Client: The target is the YCII-related domain-containing protein from Desulfobacula, possibly a single domain of it.

Target sequence: MAKVAVFHYTEKARIPELTPEQAAGFKASMEKNLAENPDVKLEGIFVNSDGIGFGIIDAPDAEAARKVVEGSGAAYDLITEVQELKL

Starting binder sequence: SSSSLSLSDKDIEIIGDFFELAVKNFSGIENEEYLKEAAKFARDFAKELKKKKPDVTLDQVLIYLISFALQQSSGGKITKEKFDKLLKAASS

Predicted starting complex, target first:
């Protein structure tokens, strides 16, 4: 299992302000994709008021996380495995 | 920024906002002054790293900073000592 980060910072990949209907649709799609991929767990999605943000996912690898994210229709700038940096 | 892969002033602003968000959510910190200091830490880090590695990309900086924020979620303050260590590690 790995920790995977999904980055959103370009205008094309920023997380938009959604209507309640759009948010419900996205939530339903994400819940379905996670149920179909039980090895992938969404830890959280964190977004500021400008739509800059990131998601944190537990998955076997970055490709497993990518499948779920792309299946939800979400745009992103980068998906990569990350680790705690020891200094 | 695009053809040279060099960090722009806009990229540096994004880096600050990104790290502020990471610190807030990984560490559970809501103190506005602390979060502003975190954003400045990230922007200063990006500026110093750019001087040492002119070709550093936005993605590379964000990866260093999110990995660092994950480490900070276990406790401790963002200090000048940690800044220097992070910059040294990223520059090597």
């Amino acid at each position: 299992m790995a920790k995977v980060a999904v980055f959103h910072y370009t205008e094309k990949a920023r997380i938009p302000e959604l209507t309640p209907e759009q948010a419900a649709g996205f939530k339903a799609s994400m819940e379905k994709n996670l149920a179909e991929n039980p090895d992938v767990k969404l830890e959280g999605i964190f977004v500021n008021s400008d739509g800059i943000g990131f998601g944190i996912i537990d998955a076997p690898d970055a490709e497993a996380a990518r499948k779920v994210v792309e299946g939800s229709g979400a745009a992103y700038d980068l998906i990569t495995e990350v680790q705690e940096l020891k200094l | 920024s695009s053809s040279s892969l060099s960090l722009s002033d806009k990229d540096i602003e994004i880096i600050g906002d990104f790290f502020e968000l990471a610190v807030k959510n990984f560490s559970g910190i809501e103190n506005e002054e602390y979060l502003k200091e975190a954003a400045k830490f990230a922007r200063d880090f990006a500026k110093e790293l750019k001087k040492k590695k002119p070709d550093v990309t936005l993605d590379q900086v964000l990866i260093y900073l999110i990995s660092f924020a994950l480490q900070q979620s276990s406790g401790g303050k963002i200090t000048k000592e940690k800044f220097d260590k992070l910059l040294k590690a990223a520059s090597s």

Consultant: Every structure and binding outcome here comes from computation, not from experimental measurement.

Client: What does Leu21→Phe do to the starting binder?

Consultant: The design is far less likely to bind, by the model. Leu21, in the binder's first helix, rests against the target's Phe46, Val47 and Phe54. With phenylalanine there is no reliably predicted complex to inspect, though a rigid ring may be too bulky for this spot. The starting binder remains the reference.

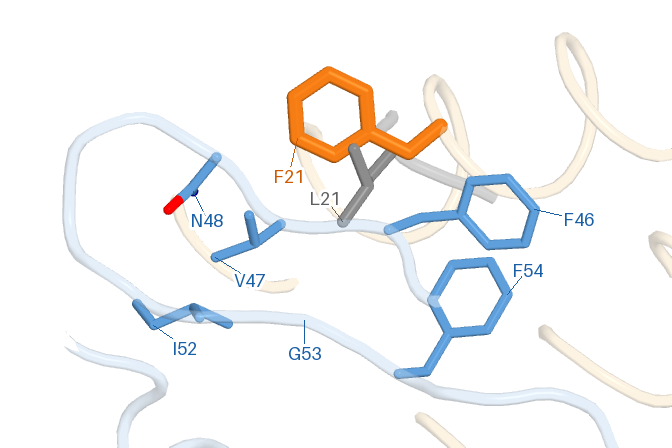
Leu21→Phe beside the target's Phe46, Val47 and Phe54, with the old side chain gray, the new one orange and target residues blue. In every panel, a dashed line is a polar contact in that particular model; only those that persist from model to model count as bonds in the text.

Client: And Ser67→Leu, in the third helix?

Consultant: By the model, binding becomes much less likely. Ser67 hydrogen-bonds to the backbone of the target's Gln83, touches its Leu85, and forms a backbone-to-backbone hydrogen bond with that leucine. The edited binder cannot be placed with confidence. A branched, wholly nonpolar side chain probably sits poorly beside these polar backbone groups, and the edit is dropped.

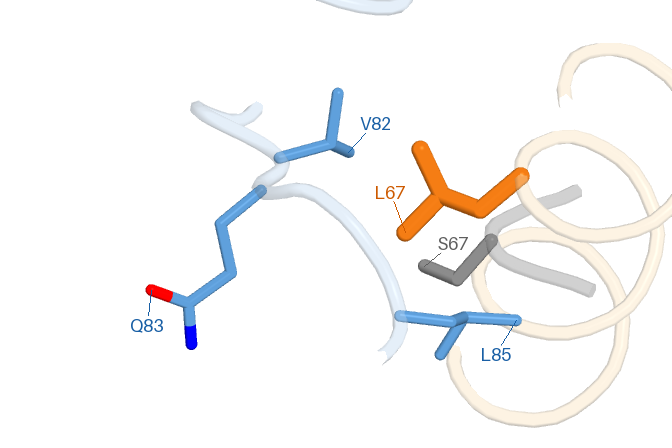
Ser67→Leu with the target's Val82, Gln83 and Leu85.

Client: What about Leu62→Ile?

Consultant: The model rates it less likely to bind than the reference. Both side chains, on the third helix, meet the target's Phe7 and Tyr9, and the binder's Phe18 even adds contacts with the target's Tyr9, Ile52 and Gly53. The contacts don't explain the decline; leucine's shape may simply fit these rings better, so it stays.

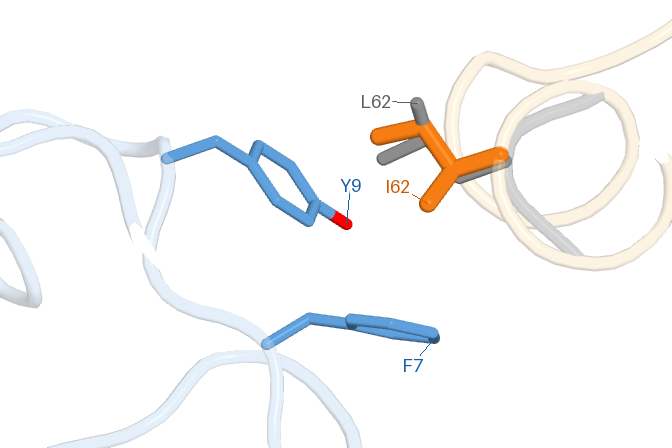
Leu62→Ile with the target's Phe7 and Tyr9.

Client: How does Phe26→Val fare?

Consultant: It is less likely to bind, by the model. The ring of Phe26, on the first helix, spans the target's Phe54 and Ile56, while valine reaches only Phe54. The shorter side chain presumably leaves part of this hydrophobic patch uncovered. Phenylalanine is retained.

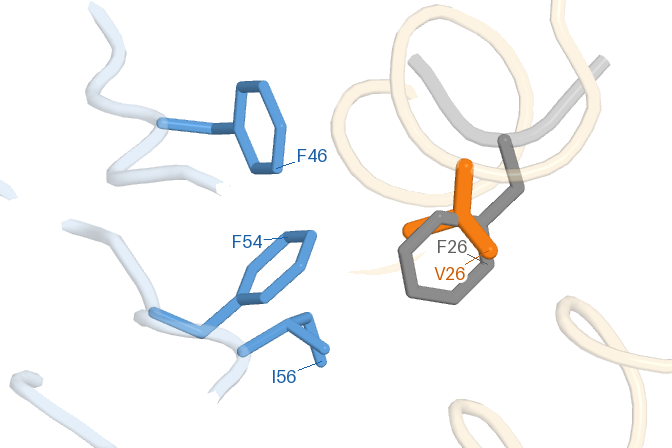
Phe26→Val with the target's Phe46, Phe54 and Ile56.

Client: What happens with Asn25→Asp, next door?

Consultant: The predicted likelihood of binding falls sharply. Asparagine and aspartate both lie against the target's Phe46, so the contacts offer no explanation. The two are nearly the same shape, which suggests that a negative charge is costly against an aromatic ring, where it is partly shielded from water. The reference keeps Asn25.

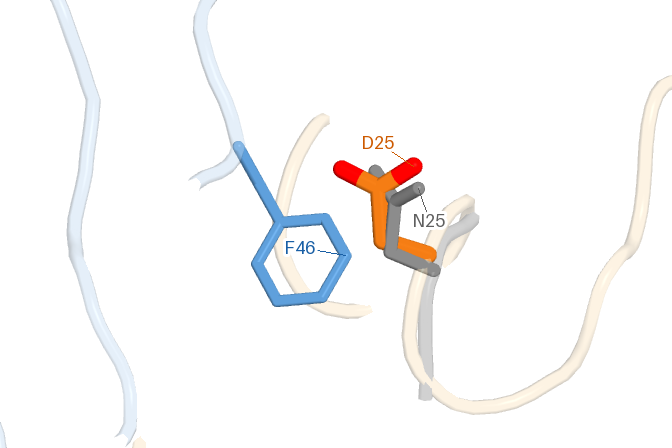
Asn25→Asp with the target's Phe46.

Client: And Leu62→Met?

Consultant: The model finds this design less likely to bind. Methionine keeps the contact with the target's Tyr9 but gives up the one leucine makes with Phe7. Since isoleucine touches both and also falls short, the site seems to favor leucine's particular shape over hydrophobicity alone. Leu62 stays.

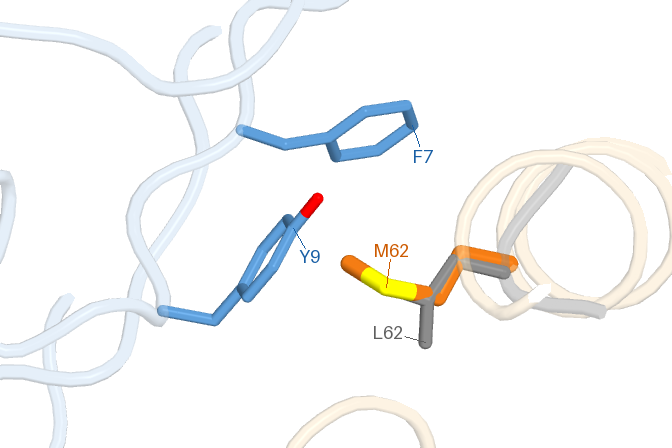
Leu62→Met with the target's Phe7 and Tyr9.

Client: What does Ser67→Gln give?

Consultant: A design that is more likely to bind, by the model. Glutamine preserves serine's hydrogen bonds to the backbone of the target's Gln83 and Leu85, and its packing shifts from Leu85 to Val82 and Gln83. Elsewhere, the binder's Phe18 meets the target's Ile52, and the binder's Lys82 leans on the target's Leu87 and hydrogen-bonds to its backbone. Glutamine plausibly adds reach while keeping the polar tip that leucine lacks. This becomes the reference.

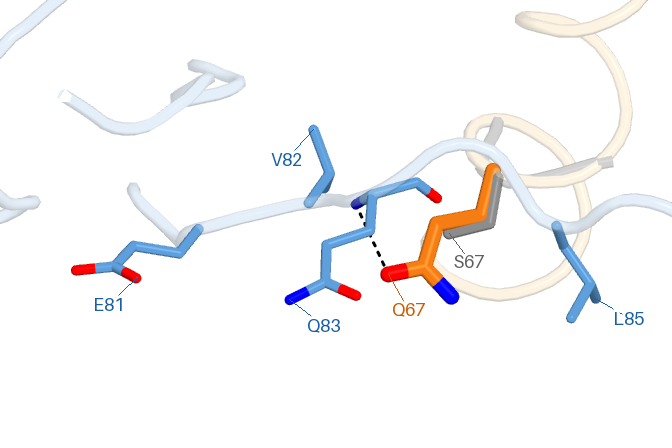
Ser67→Gln with the target's Glu81, Val82, Gln83 and Leu85.

Client: With Gln67 in place, what about Leu21→Met?

Consultant: Binding is less likely, by the model. Leucine here touches the target's Phe46, Val47, Asn48 and Phe54, and methionine adds Ile52. The binder's Phe18 and Leu70 gain contacts too, but its Ile14 loses the target's Tyr9 and its Ile63 loses Phe7. As with phenylalanine, a longer side chain may disturb how the helices sit, so leucine is kept.

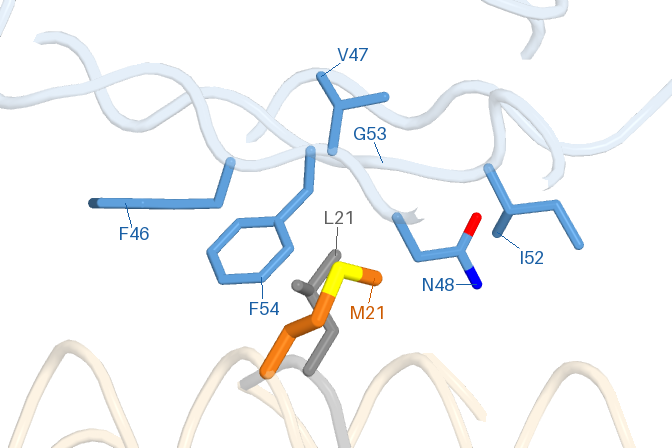
Leu21→Met with the target's Phe46, Val47, Asn48, Ile52 and Phe54.

Client: How about Ile63→Thr?

Consultant: The model sees about the same chance of binding. Ile63, on the third helix, lies against the target's Phe7, Leu78 and Thr80; the smaller, more polar threonine only grazes these and Val82. The binder's Ile66 and Leu70 pick up the target's Val82, perhaps compensating. The reference is unchanged.

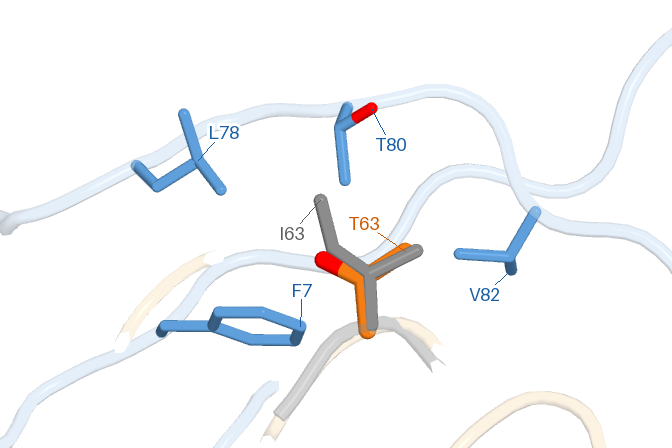
Ile63→Thr with the target's Phe7, Leu78, Thr80 and Val82.

Client: And Gln67→Arg?

Consultant: That makes the design less likely to bind, by the model. Arginine retains glutamine's hydrogen bonds and its packing against the target's Val82 and Gln83, and adds a contact with Leu85. Nothing there accounts for the decline, although the extra length or positive charge may suit the site less than a neutral amide. Gln67 stays.

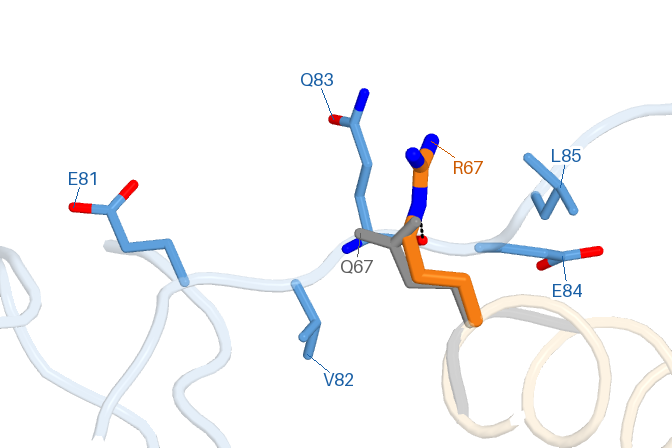
Gln67→Arg with the target's Val82, Gln83, Glu84 and Leu85.

Client: What comes of Ile63→Leu?

Consultant: The predicted likelihood of binding is essentially unchanged. Isoleucine's contacts with the target's Phe7, Leu78 and Thr80 give way to light brushes with Phe7, Thr80, Glu81 and Val82, and the binder's Ile14 loses the target's Tyr9. Together with threonine, this suggests that snug packing at 63 is dispensable. Isoleucine remains in the reference.

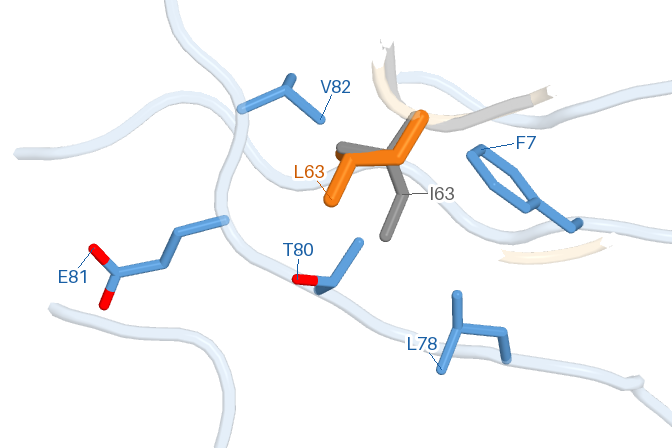
Ile63→Leu with the target's Phe7, Leu78, Thr80, Glu81 and Val82.

Client: How does Asn25→Phe turn out?

Consultant: Less likely to bind, by the model. The new ring touches the target's Phe46, just as asparagine does, without gaining another partner, and the binder's Lys82 loses its hydrogen bond and packing with the target's Leu87. With aspartate also unfavorable, a compact, neutral side chain seems to suit this position, and Asn25 is kept.

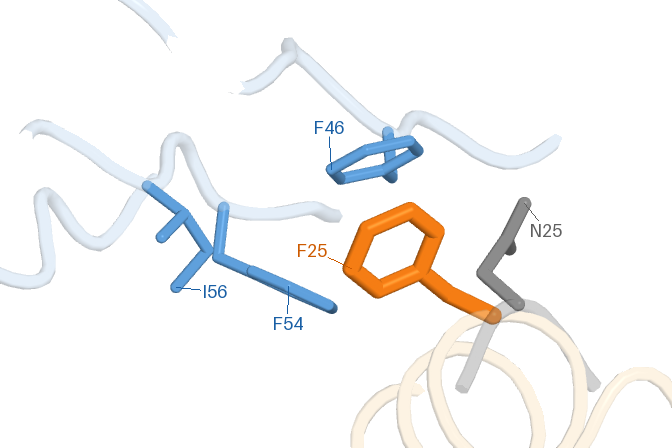
Asn25→Phe with the target's Phe46, Phe54 and Ile56.

Client: What about Lys82→Val, in the binder's fourth helix?

Consultant: By the model, it is about as likely to bind as the reference. Valine cannot make lysine's hydrogen bond to the backbone of the target's Leu87 and only skims that residue. The binder's Lys85 also loses Leu87, and its Phe18 loses Ile52. However, its Ile66 gains the target's Val82, and its Gln67 and Gln71 gain the target's Leu85. The lysine's bond appears replaceable, but the edit is not carried forward.

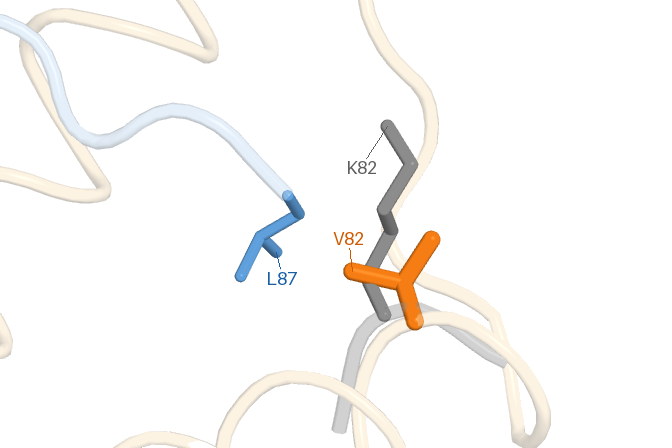
The binder's Lys82→Val with the target's Leu87.

Client: And Phe68→Ile?

Consultant: The model makes this one less likely to bind. Phe68, on the third helix, reaches Leu87 at the end of the target chain, whereas isoleucine meets Leu85 instead. The binder's Lys82 loses its hydrogen bond to Leu87, though its Ile66 gains the target's Val82. The large ring probably helps hold the target's tail, and it stays.

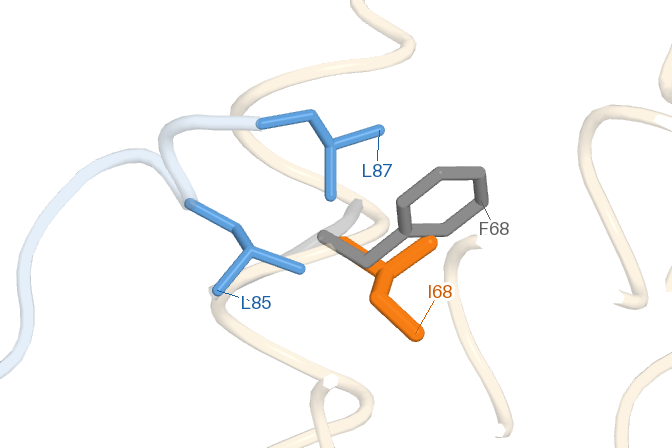
Phe68→Ile with the target's Leu85 and Leu87.

Client: What is the effect of Ile63→Tyr?

Consultant: Binding becomes less likely, by the model. Tyrosine lies against the target's Thr80 and Val82, leaving behind isoleucine's contacts with Phe7 and Leu78. Threonine and leucine loosen those contacts without penalty, so the likelier problem is accommodating a bulky ring. The edit is set aside.

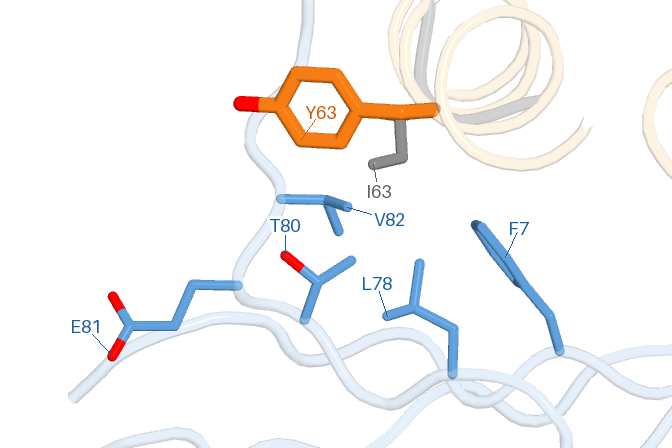
Ile63→Tyr with the target's Phe7, Leu78, Thr80 and Val82.

Client: And its neighbor, Tyr64→Arg?

Consultant: This design is less likely to bind, by the model. Either side chain makes only glancing contact with the target's Leu85, and the differences lie elsewhere. The binder's Gln67 and Lys82 lose their hydrogen bonds to the backbone of the target's Gln83 and Leu87, respectively, and its Ile14 loses Tyr9, while its Gln71 gains Leu87. Tyrosine may support the interface indirectly, and it is retained.

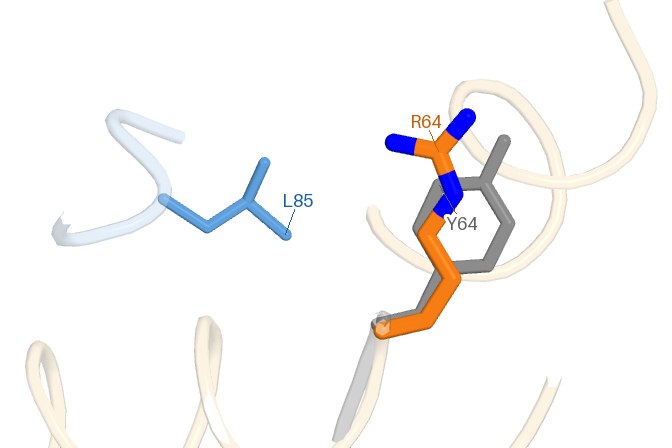
Tyr64→Arg with the target's Leu85.

Client: What does Leu58→Ile do?

Consultant: By the model, the design is more likely to bind. Both side chains, on the third helix, rest against Tyr9 in a target loop, so the contacts don't reveal why. A subtle change in local fit is possible. The edit joins Gln67 in the new reference.

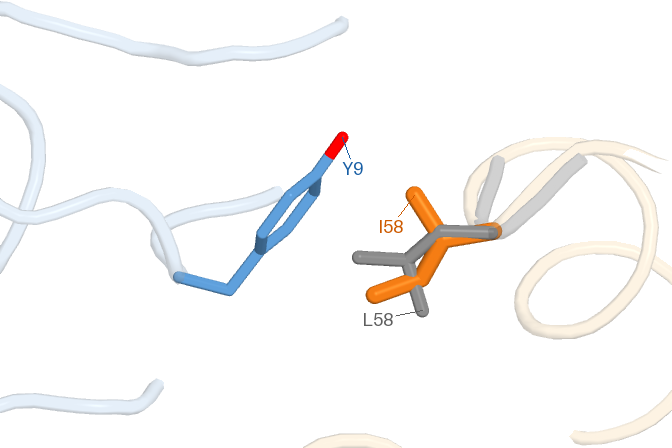
Leu58→Ile with the target's Tyr9.

Client: From there, how does Ile58→Ser compare?

Consultant: The model gives it roughly the same likelihood of binding. Serine still touches the target's Tyr9 despite being small and polar, which argues that this contact does not need a large hydrophobic side chain. The reference keeps isoleucine.

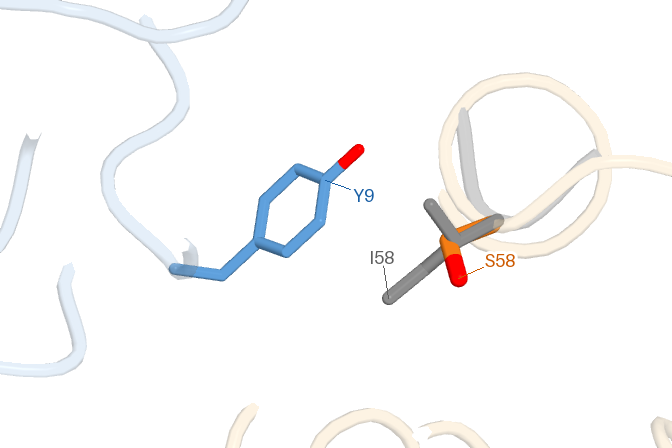
Ile58→Ser with the target's Tyr9.

Client: And Ile58→Val?

Consultant: It is about equally likely to bind, by the model. Valine, a carbon shorter than isoleucine, maintains the contact with the target's Tyr9. With isoleucine, serine and valine all comparable, the earlier gain may owe more to removing leucine than to anything special about isoleucine. Ile58 stays.

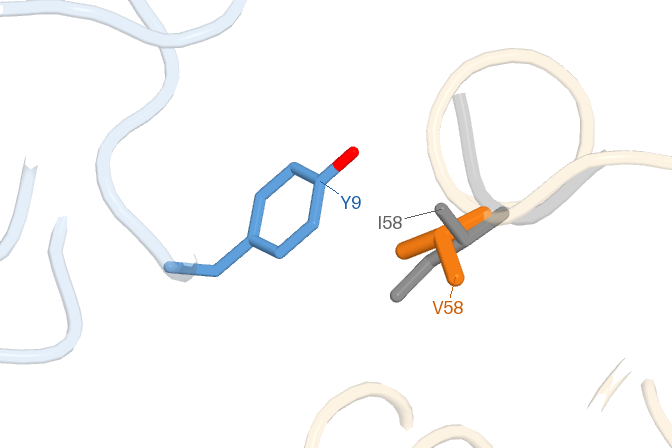
Ile58→Val with the target's Tyr9.

Client: Which design is best overall?

Consultant: The one carrying Ser67→Gln + Leu58→Ile. By the model, it is far more likely to bind than the starting binder, and its interface is predicted with confidence.

Final sequence: SSSSLSLSDKDIEIIGDFFELAVKNFSGIENEEYLKEAAKFARDFAKELKKKKPDVTIDQVLIYLIQFALQQSSGGKITKEKFDKLLKAASS

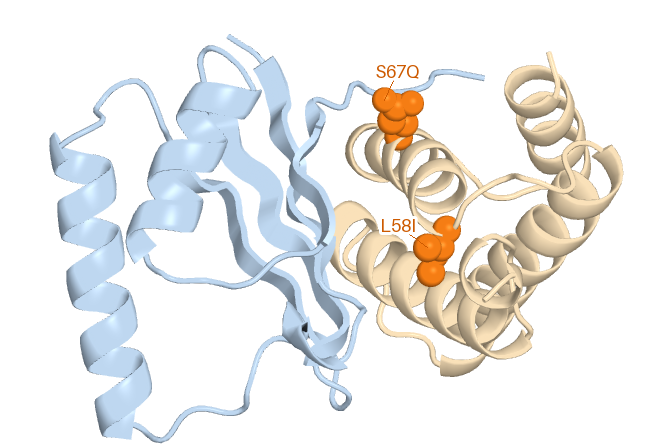
The whole final complex, with the target pale blue, the binder pale orange and the side chains that differ from the start as orange spheres.

Client: So what does this target want from a binder?

Consultant: The predictions favor well-fitted hydrophobic cover for its strands. That means leucine at binder position 21 against the target's Phe46, Val47 and Phe54, phenylalanine at 26 across Phe54 and Ile56, and leucine at 62 against Phe7 and Tyr9. The binder's Phe18 and Ile66 also cover the target's Phe7 and Phe54, and its Asp59 hydrogen-bonds to Tyr9, though these positions are untested.

Along the target's tail, they favor a neutral, polar glutamine at binder position 67, hydrogen-bonding to the backbone of Gln83, and phenylalanine at 68 to reach Leu87, with Tyr64 kept nearby. At 25, the compact, uncharged asparagine is preferred beside the target's Phe46. There is more freedom at binder position 58, where isoleucine, valine or serine serves, at 63, which accepts isoleucine, leucine or threonine, and at 82, which takes lysine or valine.

The predictions weigh most heavily against phenylalanine at 21, aspartate at 25 and leucine at 67. They also discourage methionine at 21, isoleucine or methionine at 62, a ring at 25 or 63, arginine at 64 or 67, and smaller side chains at 26 or 68. Extra contacts alone do not improve predicted binding here; shape and polarity have to suit the site.